# Side-chain replacements in a minibinder against a nuclear transport factor 2 family protein

The target is a nuclear transport factor 2 family protein from Actinomycetes, possibly a single domain of it.

Target sequence: MTDDQQSGDQQNADGAQNAGDRQTIADALRTVQTYLDGLYAGDVDLLGEAFHEKARLFSATEDELVALDVPAYLAIVAGRPSPASRGDARVDEIVEVSPAGPSTVHVRVRNRYLPKQFTDDLVIVEDRGRWQIISKVWHYDLI

Starting binder: SDTIEEVWVVHMPPAPVTGEKVVLIAIKYTSGIIKVKNQYYKSDSTEEEIKELVKKIAPELSEEQTEEVLSEVLA

Modelled complex:
Amino acid sequence: MTDDQQSGDQQNADGAQNAGDRQTIADALRTVQTYLDGLYAGDVDLLGEAFHEKARLFSATEDELVALDVPAYLAIVAGRPSPASRGDARVDEIVEVSPAGPSTVHVRVRNRYLPKQFTDDLVIVEDRGRWQIISKVWHYDLI
Amino acid sequence: SDTIEEVWVVHMPPAPVTGEKVVLIAIKYTSGIIKVKNQYYKSDSTEEEIKELVKKIAPELSEEQTEEVLSEVLA
């Protein structure tokens, strides 16, 4: 008896949490879409909107650890031809999303800057009414 | 084993550079894992083209789930 009641109560609580998770996921994924749009276009204004000012970016793909803040990352993007300017096909994708809570979502994404294929692990947070990337850790493969 | 529990569409604005629309499908499994499938498509794509696109990116969906997704995308 008790297990059936708890199961039913758990389903109702899970249902309400799922609806909250859907909104949280949608909010985080809009930020991820802004990030991917900014990368494809080489648009540092879009990228600046997607990143929290305190964000940090890391990669261990190369021999030495890469560690960037947002201004350094935007300078790299601004200093290179964008995929759009090269006429590259847009092949970015969102792979997986995992809400940790109402203000914190992990998203795995892939994007391409030929000949590199990037896999990013992003953490998106809500801070003062805005959803922004607070952490990017990436790996790339040569294709 | 891990089976599909929920499927829904996440609505996005068109891409600013190309104007392409985005189909974005979230698939929640009984384990709690949420996979996402996304694909850009042209604004003049037909309903049948969009359906074939959904089948291509999310082949794990049943026909019923595919029709539900298509209905949400076209709404």

All structures and binding outcomes here are computed predictions, and experiments might show something different.

## Trial 1: A15D, Y40V and V54I

In the starting binder, the first parent, loop residue A15 grazes target D37, and helix residue V54 has no steady contact. Y40, on strand 3, hydrogen-bonds to target Q33, R90 and D92 and packs against the last two. As long as these replacements are included, the binder is predicted to underperform the parent.

None of the new residues engages the target, and packing against target L29, A41 and V97 decreases elsewhere. Losing the tyrosine's network is a likely cause, though the three effects are not separated.

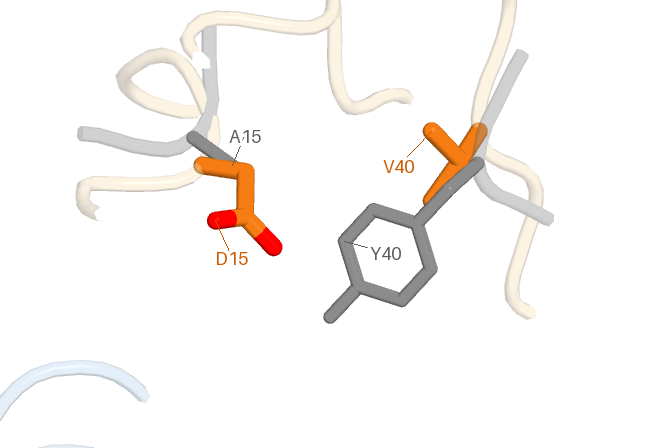
Y40V and A15D with the old binder overlaid on the new pose, old side chains gray and new ones orange; target residues, otherwise blue, are too distant to draw. Here and below, any dashes link polar atoms that lie close in one sampled model; the discussion ignores those that don't recur across predictions.

## Trial 2: I34N

Binder I34, on strand 3, lies against target V97 and shares a backbone hydrogen bond with it. Once I34N is introduced, the predicted interaction strengthens, and this variant becomes the parent.

Asparagine keeps both contacts and adds a side-chain hydrogen bond to the V97 backbone. An amide may suit the exposed polar groups along this target strand.

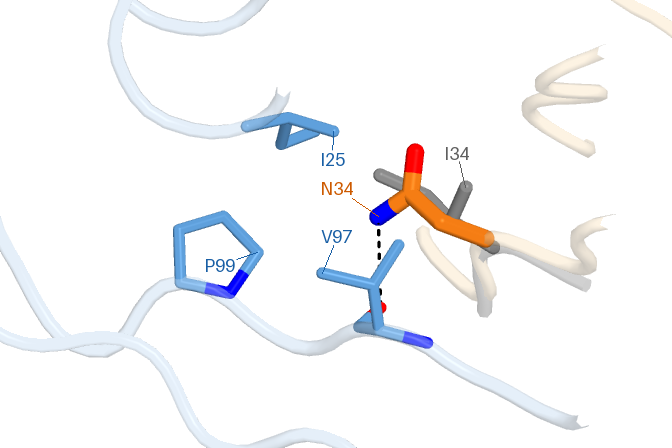
I34N beside target I25, V97 and P99.

## Trial 3: A15D

The binder's loop residue A15 brushes target D37 and R90. If A15D is tested alone, it should come out behind the parent.

Aspartate forms a salt bridge with target R90, but binder V36 loses its backbone hydrogen bond to target V95, and binder Y40 its packing against D92. Despite some new packing elsewhere, accommodating the aspartate may cost more than the charge pair returns.

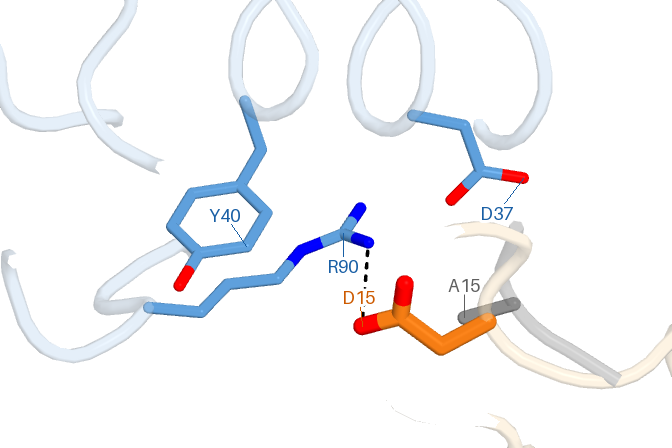
A15D with target D37, Y40 and R90.

## Trial 4: L24M

Binder L24, on strand 2, only just reaches target Q33 and I94. With L24M included, the binder is expected to outbind the parent, and the replacement is carried forward.

Methionine packs against L29 on a target helix and I94 on a target strand, while binder V17 loosens from target A41. The flexible, unbranched side chain probably reaches this hydrophobic patch more easily than leucine.

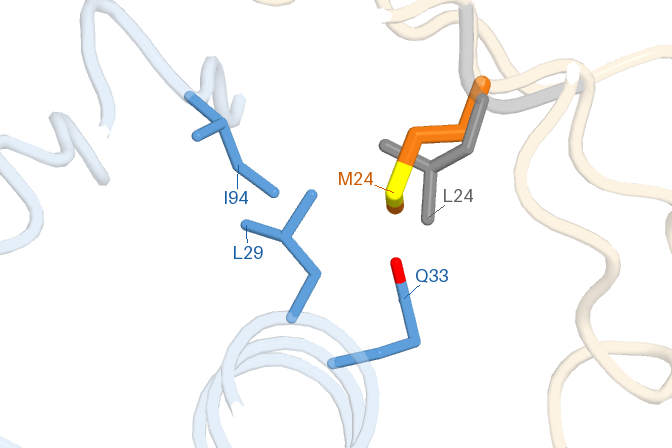
L24M among target L29, Q33 and I94.

## Trial 5: H11Q

H11, on binder strand 1, makes marginal contact with target R30. Once H11Q is introduced, the modelled interaction weakens sharply.

Glutamine has no steady partner, while binder V10 and V17 gain packing against target L29 and A41, respectively. These contacts do not explain so large a loss.

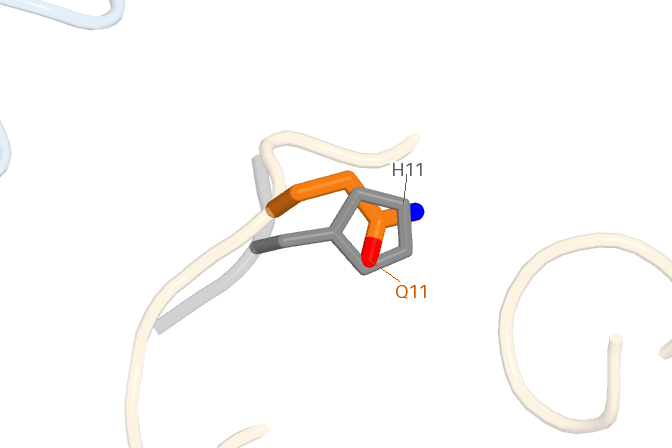
H11Q, with no target residue near enough to draw.

## Trial 6: A15K

Binder A15 sits in the loop, lightly touching target D37 and R90. If A15K is tested, it should come out far behind the parent.

Lysine puts a positive charge near R90, and binder M12, P16 and M24 each lose some packing. Repulsion probably contributes, but since aspartate also fares poorly, the position may prefer a small, neutral residue.

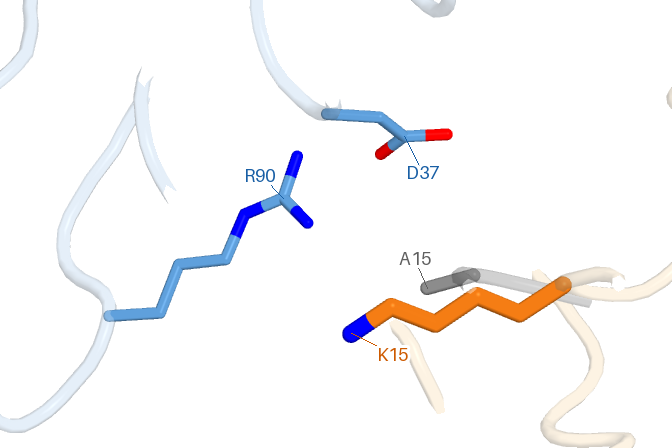
A15K near target D37 and R90.

## Trial 7: K28E

K28, on binder strand 2, grazes target N18. As long as K28E is present, predicted binding falls short of the parent's.

Glutamate makes no lasting contact, and the salt bridge from binder K35 to target E96 disappears. The charge reversal may be unwelcome near acidic target residues such as D21.

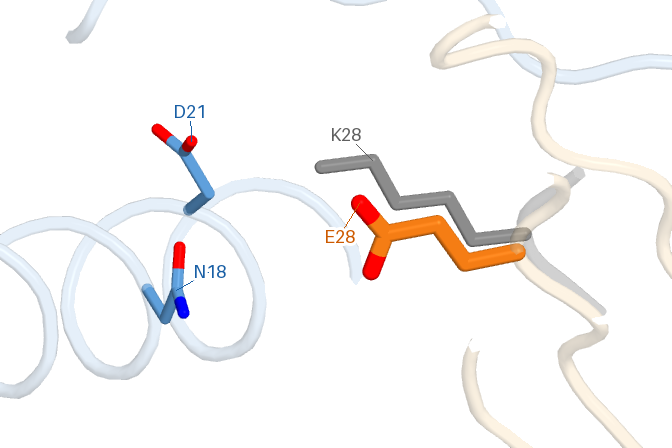
K28E with target N18 and D21.

## Trial 8: V17I, I33Y and Y40F

Binder V17, in the loop, brushes target A41 and A84. On strand 3, I33 grazes target E96, and Y40 hydrogen-bonds to target Q33, R90 and D92. Once all three are replaced, the computed interaction weakens greatly.

I17 packs against A41, and Y33 skims target V95 and E96. F40 still rests on R90 but makes no hydrogen bonds, and binder N34, K35 and N38 lose contacts along the target strand. The missing hydroxyl is a plausible cause, but it is not tested alone.

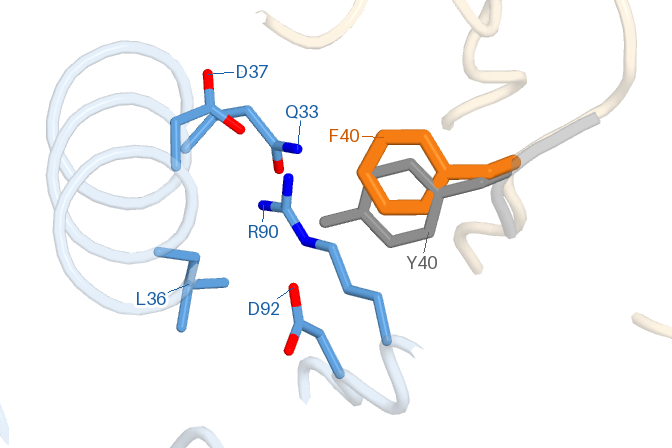
Y40F with target Q33, L36, D37, R90 and D92.

## Trial 9: M12W

The binder's loop residue M12 lies against L29, R30 and Q33 of the target helix. If M12W is tested, it should finish well behind the parent.

Tryptophan contacts target Q33 and I94. Some packing appears elsewhere, but binder M24 leaves target L29, V10 leaves A26, and N38 leaves I94. The bulky ring probably displaces its neighbours.

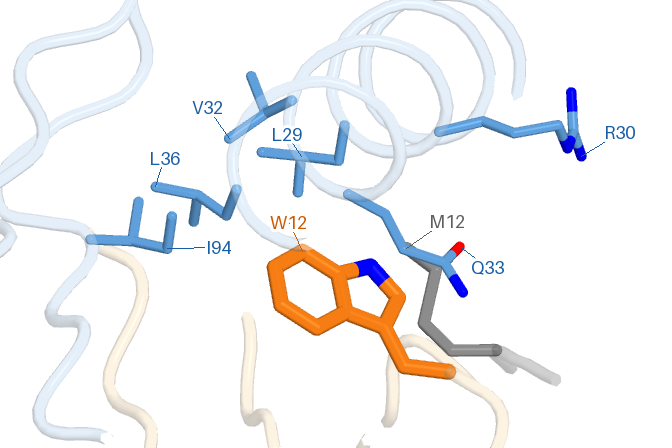
M12W among target L29, R30, V32, Q33, L36 and I94.

## Trial 10: T18S, K35Q and V36E

Binder T18, in the loop, brushes the target's Y40. On strand 3, K35 forms a salt bridge with target E96, and V36 packs against target I94 and V97. With these replacements included, the binder is predicted to underperform the parent by a wide margin.

No reliable bound arrangement emerges, so the new contacts are unknown. Placing glutamate on a hydrophobic patch is the likeliest problem, though the other replacements may contribute.

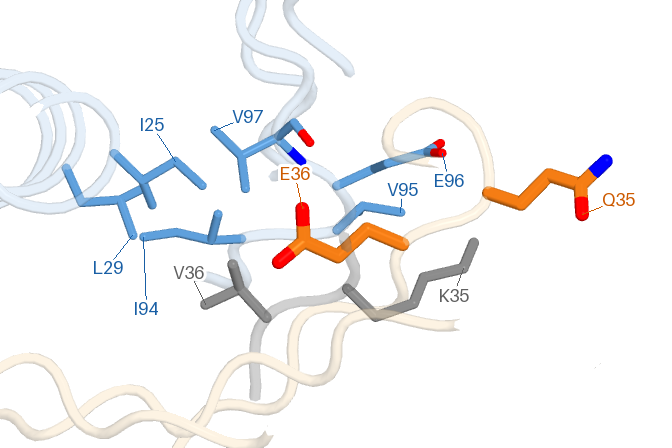
V36E and K35Q overlaid on the parent's pose, with target I25, L29 and I94 through V97.

## Trial 11: P16K

P16, in the binder loop, rests against target D37. Once P16K is introduced, the predicted interaction persists at about the same strength, and the parent is retained.

K16 packs against target D37 and L46, and its backbone hydrogen-bonds to D37. The added contacts may be offset by losing proline's rigidity.

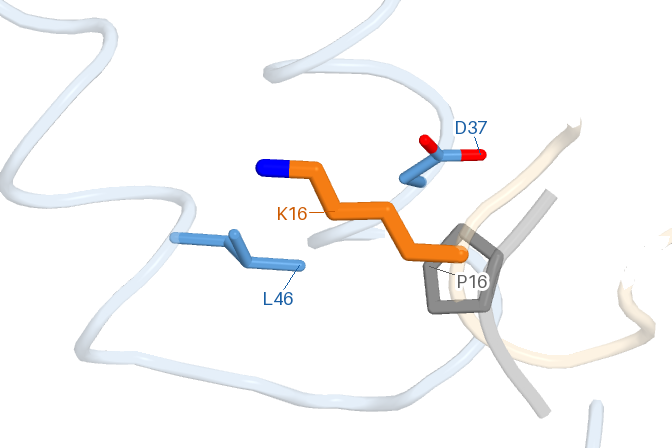
P16K beside target D37 and L46.

## Trial 12: N34V

In this parent, strand 3 residue N34 packs against target V97 and shares a backbone hydrogen bond with it. If N34V is tested, it should trail the parent.

Valine keeps both contacts, so they do not explain the drop. Together with trial 2, this suggests that asparagine suits the position better than a branched hydrophobic residue.

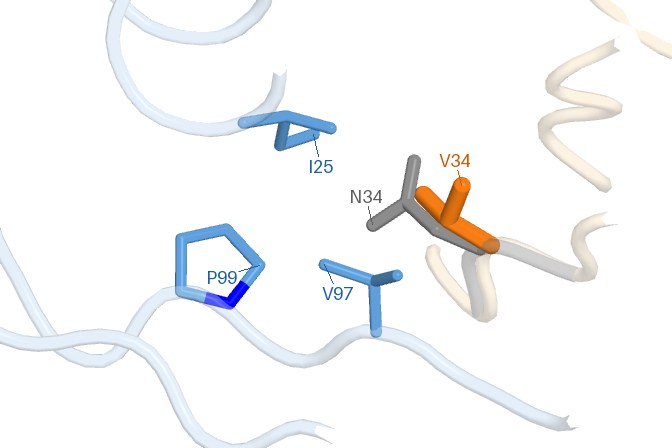
N34V with target I25, V97 and P99.

## Trial 13: K35N

Binder K35, on strand 3, pairs with the negative charge of target E96. As long as K35N is included, the binder is expected to bind less well than the parent.

N35 finds no steady partner, although binder N34 gains packing against target I25. Asparagine is shorter and uncharged, so the lost salt bridge is the likely cost.

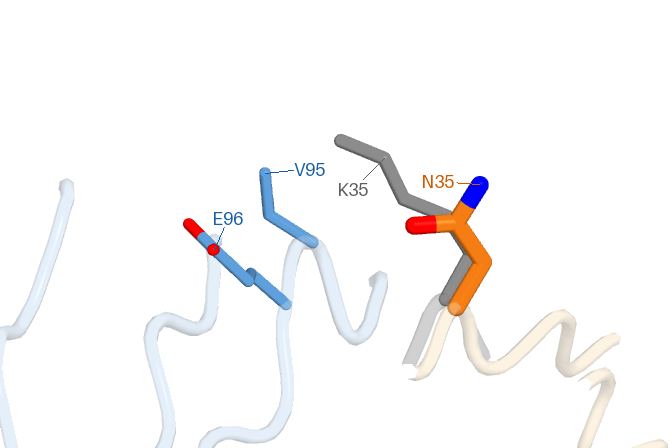
K35N near target V95 and E96.

## Trial 14: Y40V

From strand 3, binder Y40 hydrogen-bonds to Q33 on the target helix and to R90 and D92 in a target loop. Once Y40V is introduced alone, the modelled interaction becomes much weaker.

Valine keeps none of the tyrosine's bonds or packing, and binder N38 comes off target E93. The site appears to need the ring's reach and probably its hydroxyl.

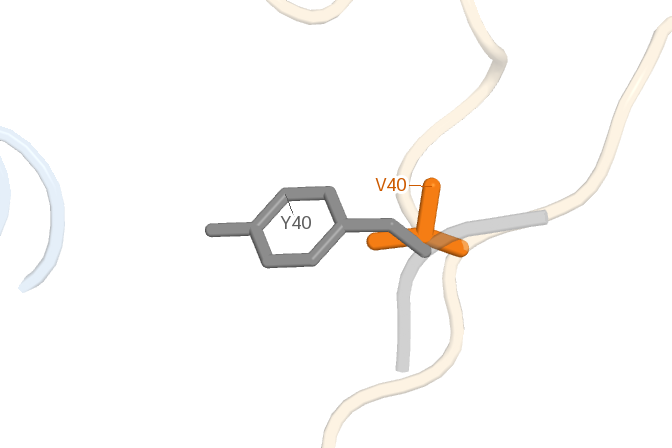
Y40V with the old binder overlaid on the new pose and no target residue within drawing distance.

## Trial 15: M12V, M24L and N34H

Binder M12 covers target L29, R30 and Q33 from the loop. On the binder's strands, M24 contacts target L29 and I94, and N34 pairs with target V97. If these replacements are tested together, they should come out level with the parent, which stays in place.

V12 keeps R30 and Q33, while L24 makes only light contacts. H34 loses the backbone bond but packs against target I25, V97 and P99, and binder V10 gains L29 and R30. Gains and losses may cancel.

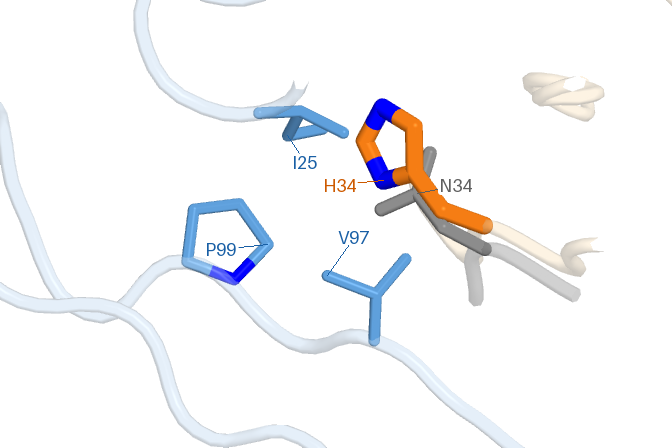
N34H with target I25, V97 and P99.

## Trial 16: E6D

E6, on binder strand 1, hydrogen-bonds to target N18 and forms a salt bridge with target R22. With E6D included, the binder is predicted to track the parent closely, and the replacement is not kept.

Aspartate retains the salt bridge without the N18 bond, suggesting that charge matters more here than length.

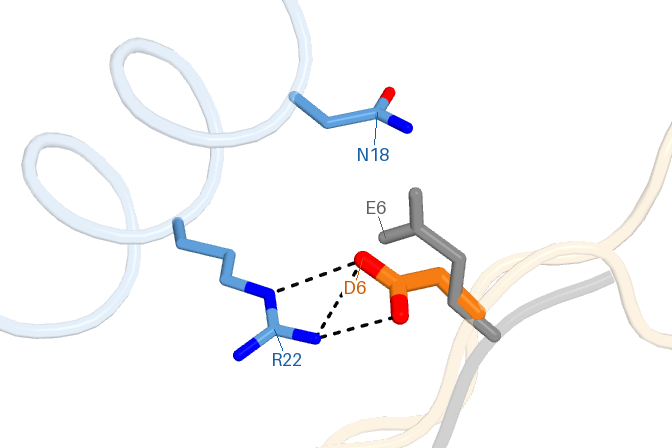
E6D with target N18 and R22.

## Trial 17: P14D, V22A and I57V

Binder P14, in the loop, and I57, in the helix, have no steady target contact, while V22 on strand 2 grazes target Q33. Once these replacements are introduced, the predicted interaction strengthens, and all three pass into the parent.

The new residues touch the target no more than the old. Elsewhere, binder V10, P16 and V17 gain packing against target R30, A41 and A84, respectively, while N34 releases V97 and K35 loses its salt bridge. The binder may settle differently, but no single replacement can be credited.

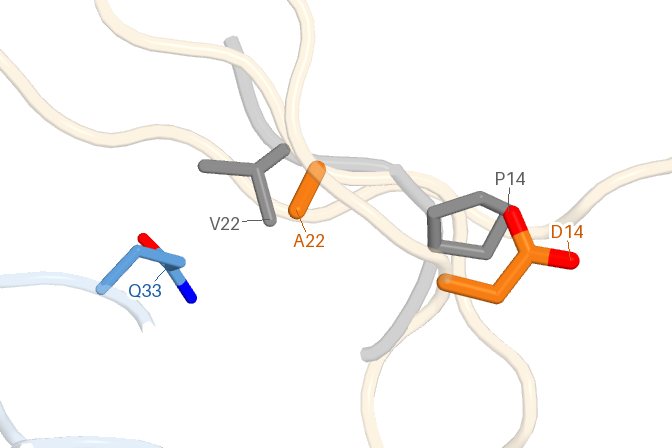
V22A and P14D with target Q33.

## Trial 18: A22R

Binder A22, on strand 2, lightly touches target Q33. If A22R is tested, it should fall behind the parent.

Arginine packs against Q33 and forms a salt bridge with target D37, but approaches the positive charge of target R90. Binder N34 bonds to V97 again, while the packing gained in trial 17 disappears. Repulsion and bulk probably outweigh the new contacts.

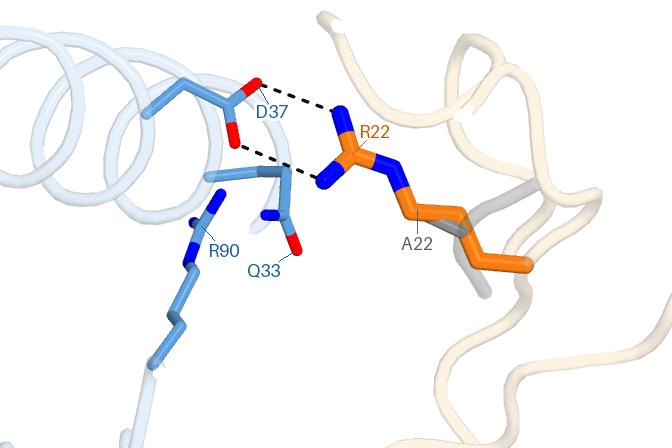
A22R among target Q33, D37 and R90.

## What the target wants from a binder

The best design comes from trial 17 and carries P14D, V22A, L24M, I34N and I57V. It is predicted to bind far better than the start, with a confidently modelled interface.

Final binder: SDTIEEVWVVHMPDAPVTGEKAVMIAIKYTSGINKVKNQYYKSDSTEEEIKELVKKVAPELSEEQTEEVLSEVLA

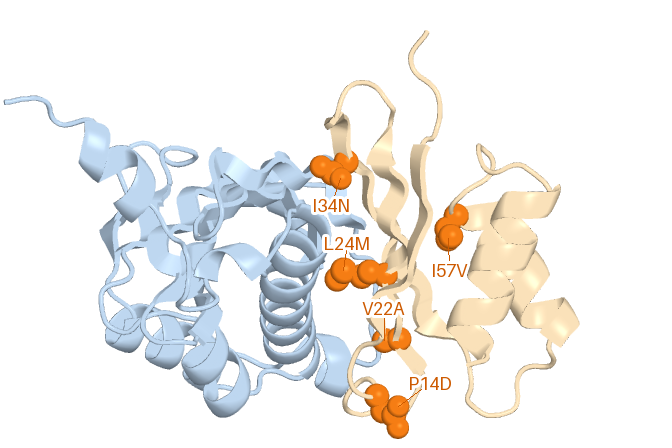
The final complex, with the target pale blue, the binder pale orange and the side chains that differ from the start as orange spheres.

The predictions favor a hydrophobic centre of moderately sized side chains. Binder V10, M12, M24 and V36 cover target A26, L29, R30, I94 and V97. Methionine is preferred to leucine at 24, while tryptophan at 12, and probably a charge at 36, are best avoided.

Around this centre, they favor tyrosine at binder position 40, linking target Q33, R90 and D92, with binder N38 also bonding to D92. Either acidic residue serves at position 6, opposite target R22. Asparagine is preferred to isoleucine or valine at 34, and lysine to asparagine at 35, although the final design lacks their earlier bonds to target V97 and E96.

Binder P16 and V17 cover target D37, A41 and A84. Nearby, the predictions favor small, neutral residues at binder positions 15 and 22, where charged replacements lose ground even when they form salt bridges. They also favor keeping binder H11 and K28, despite how little either touches the target.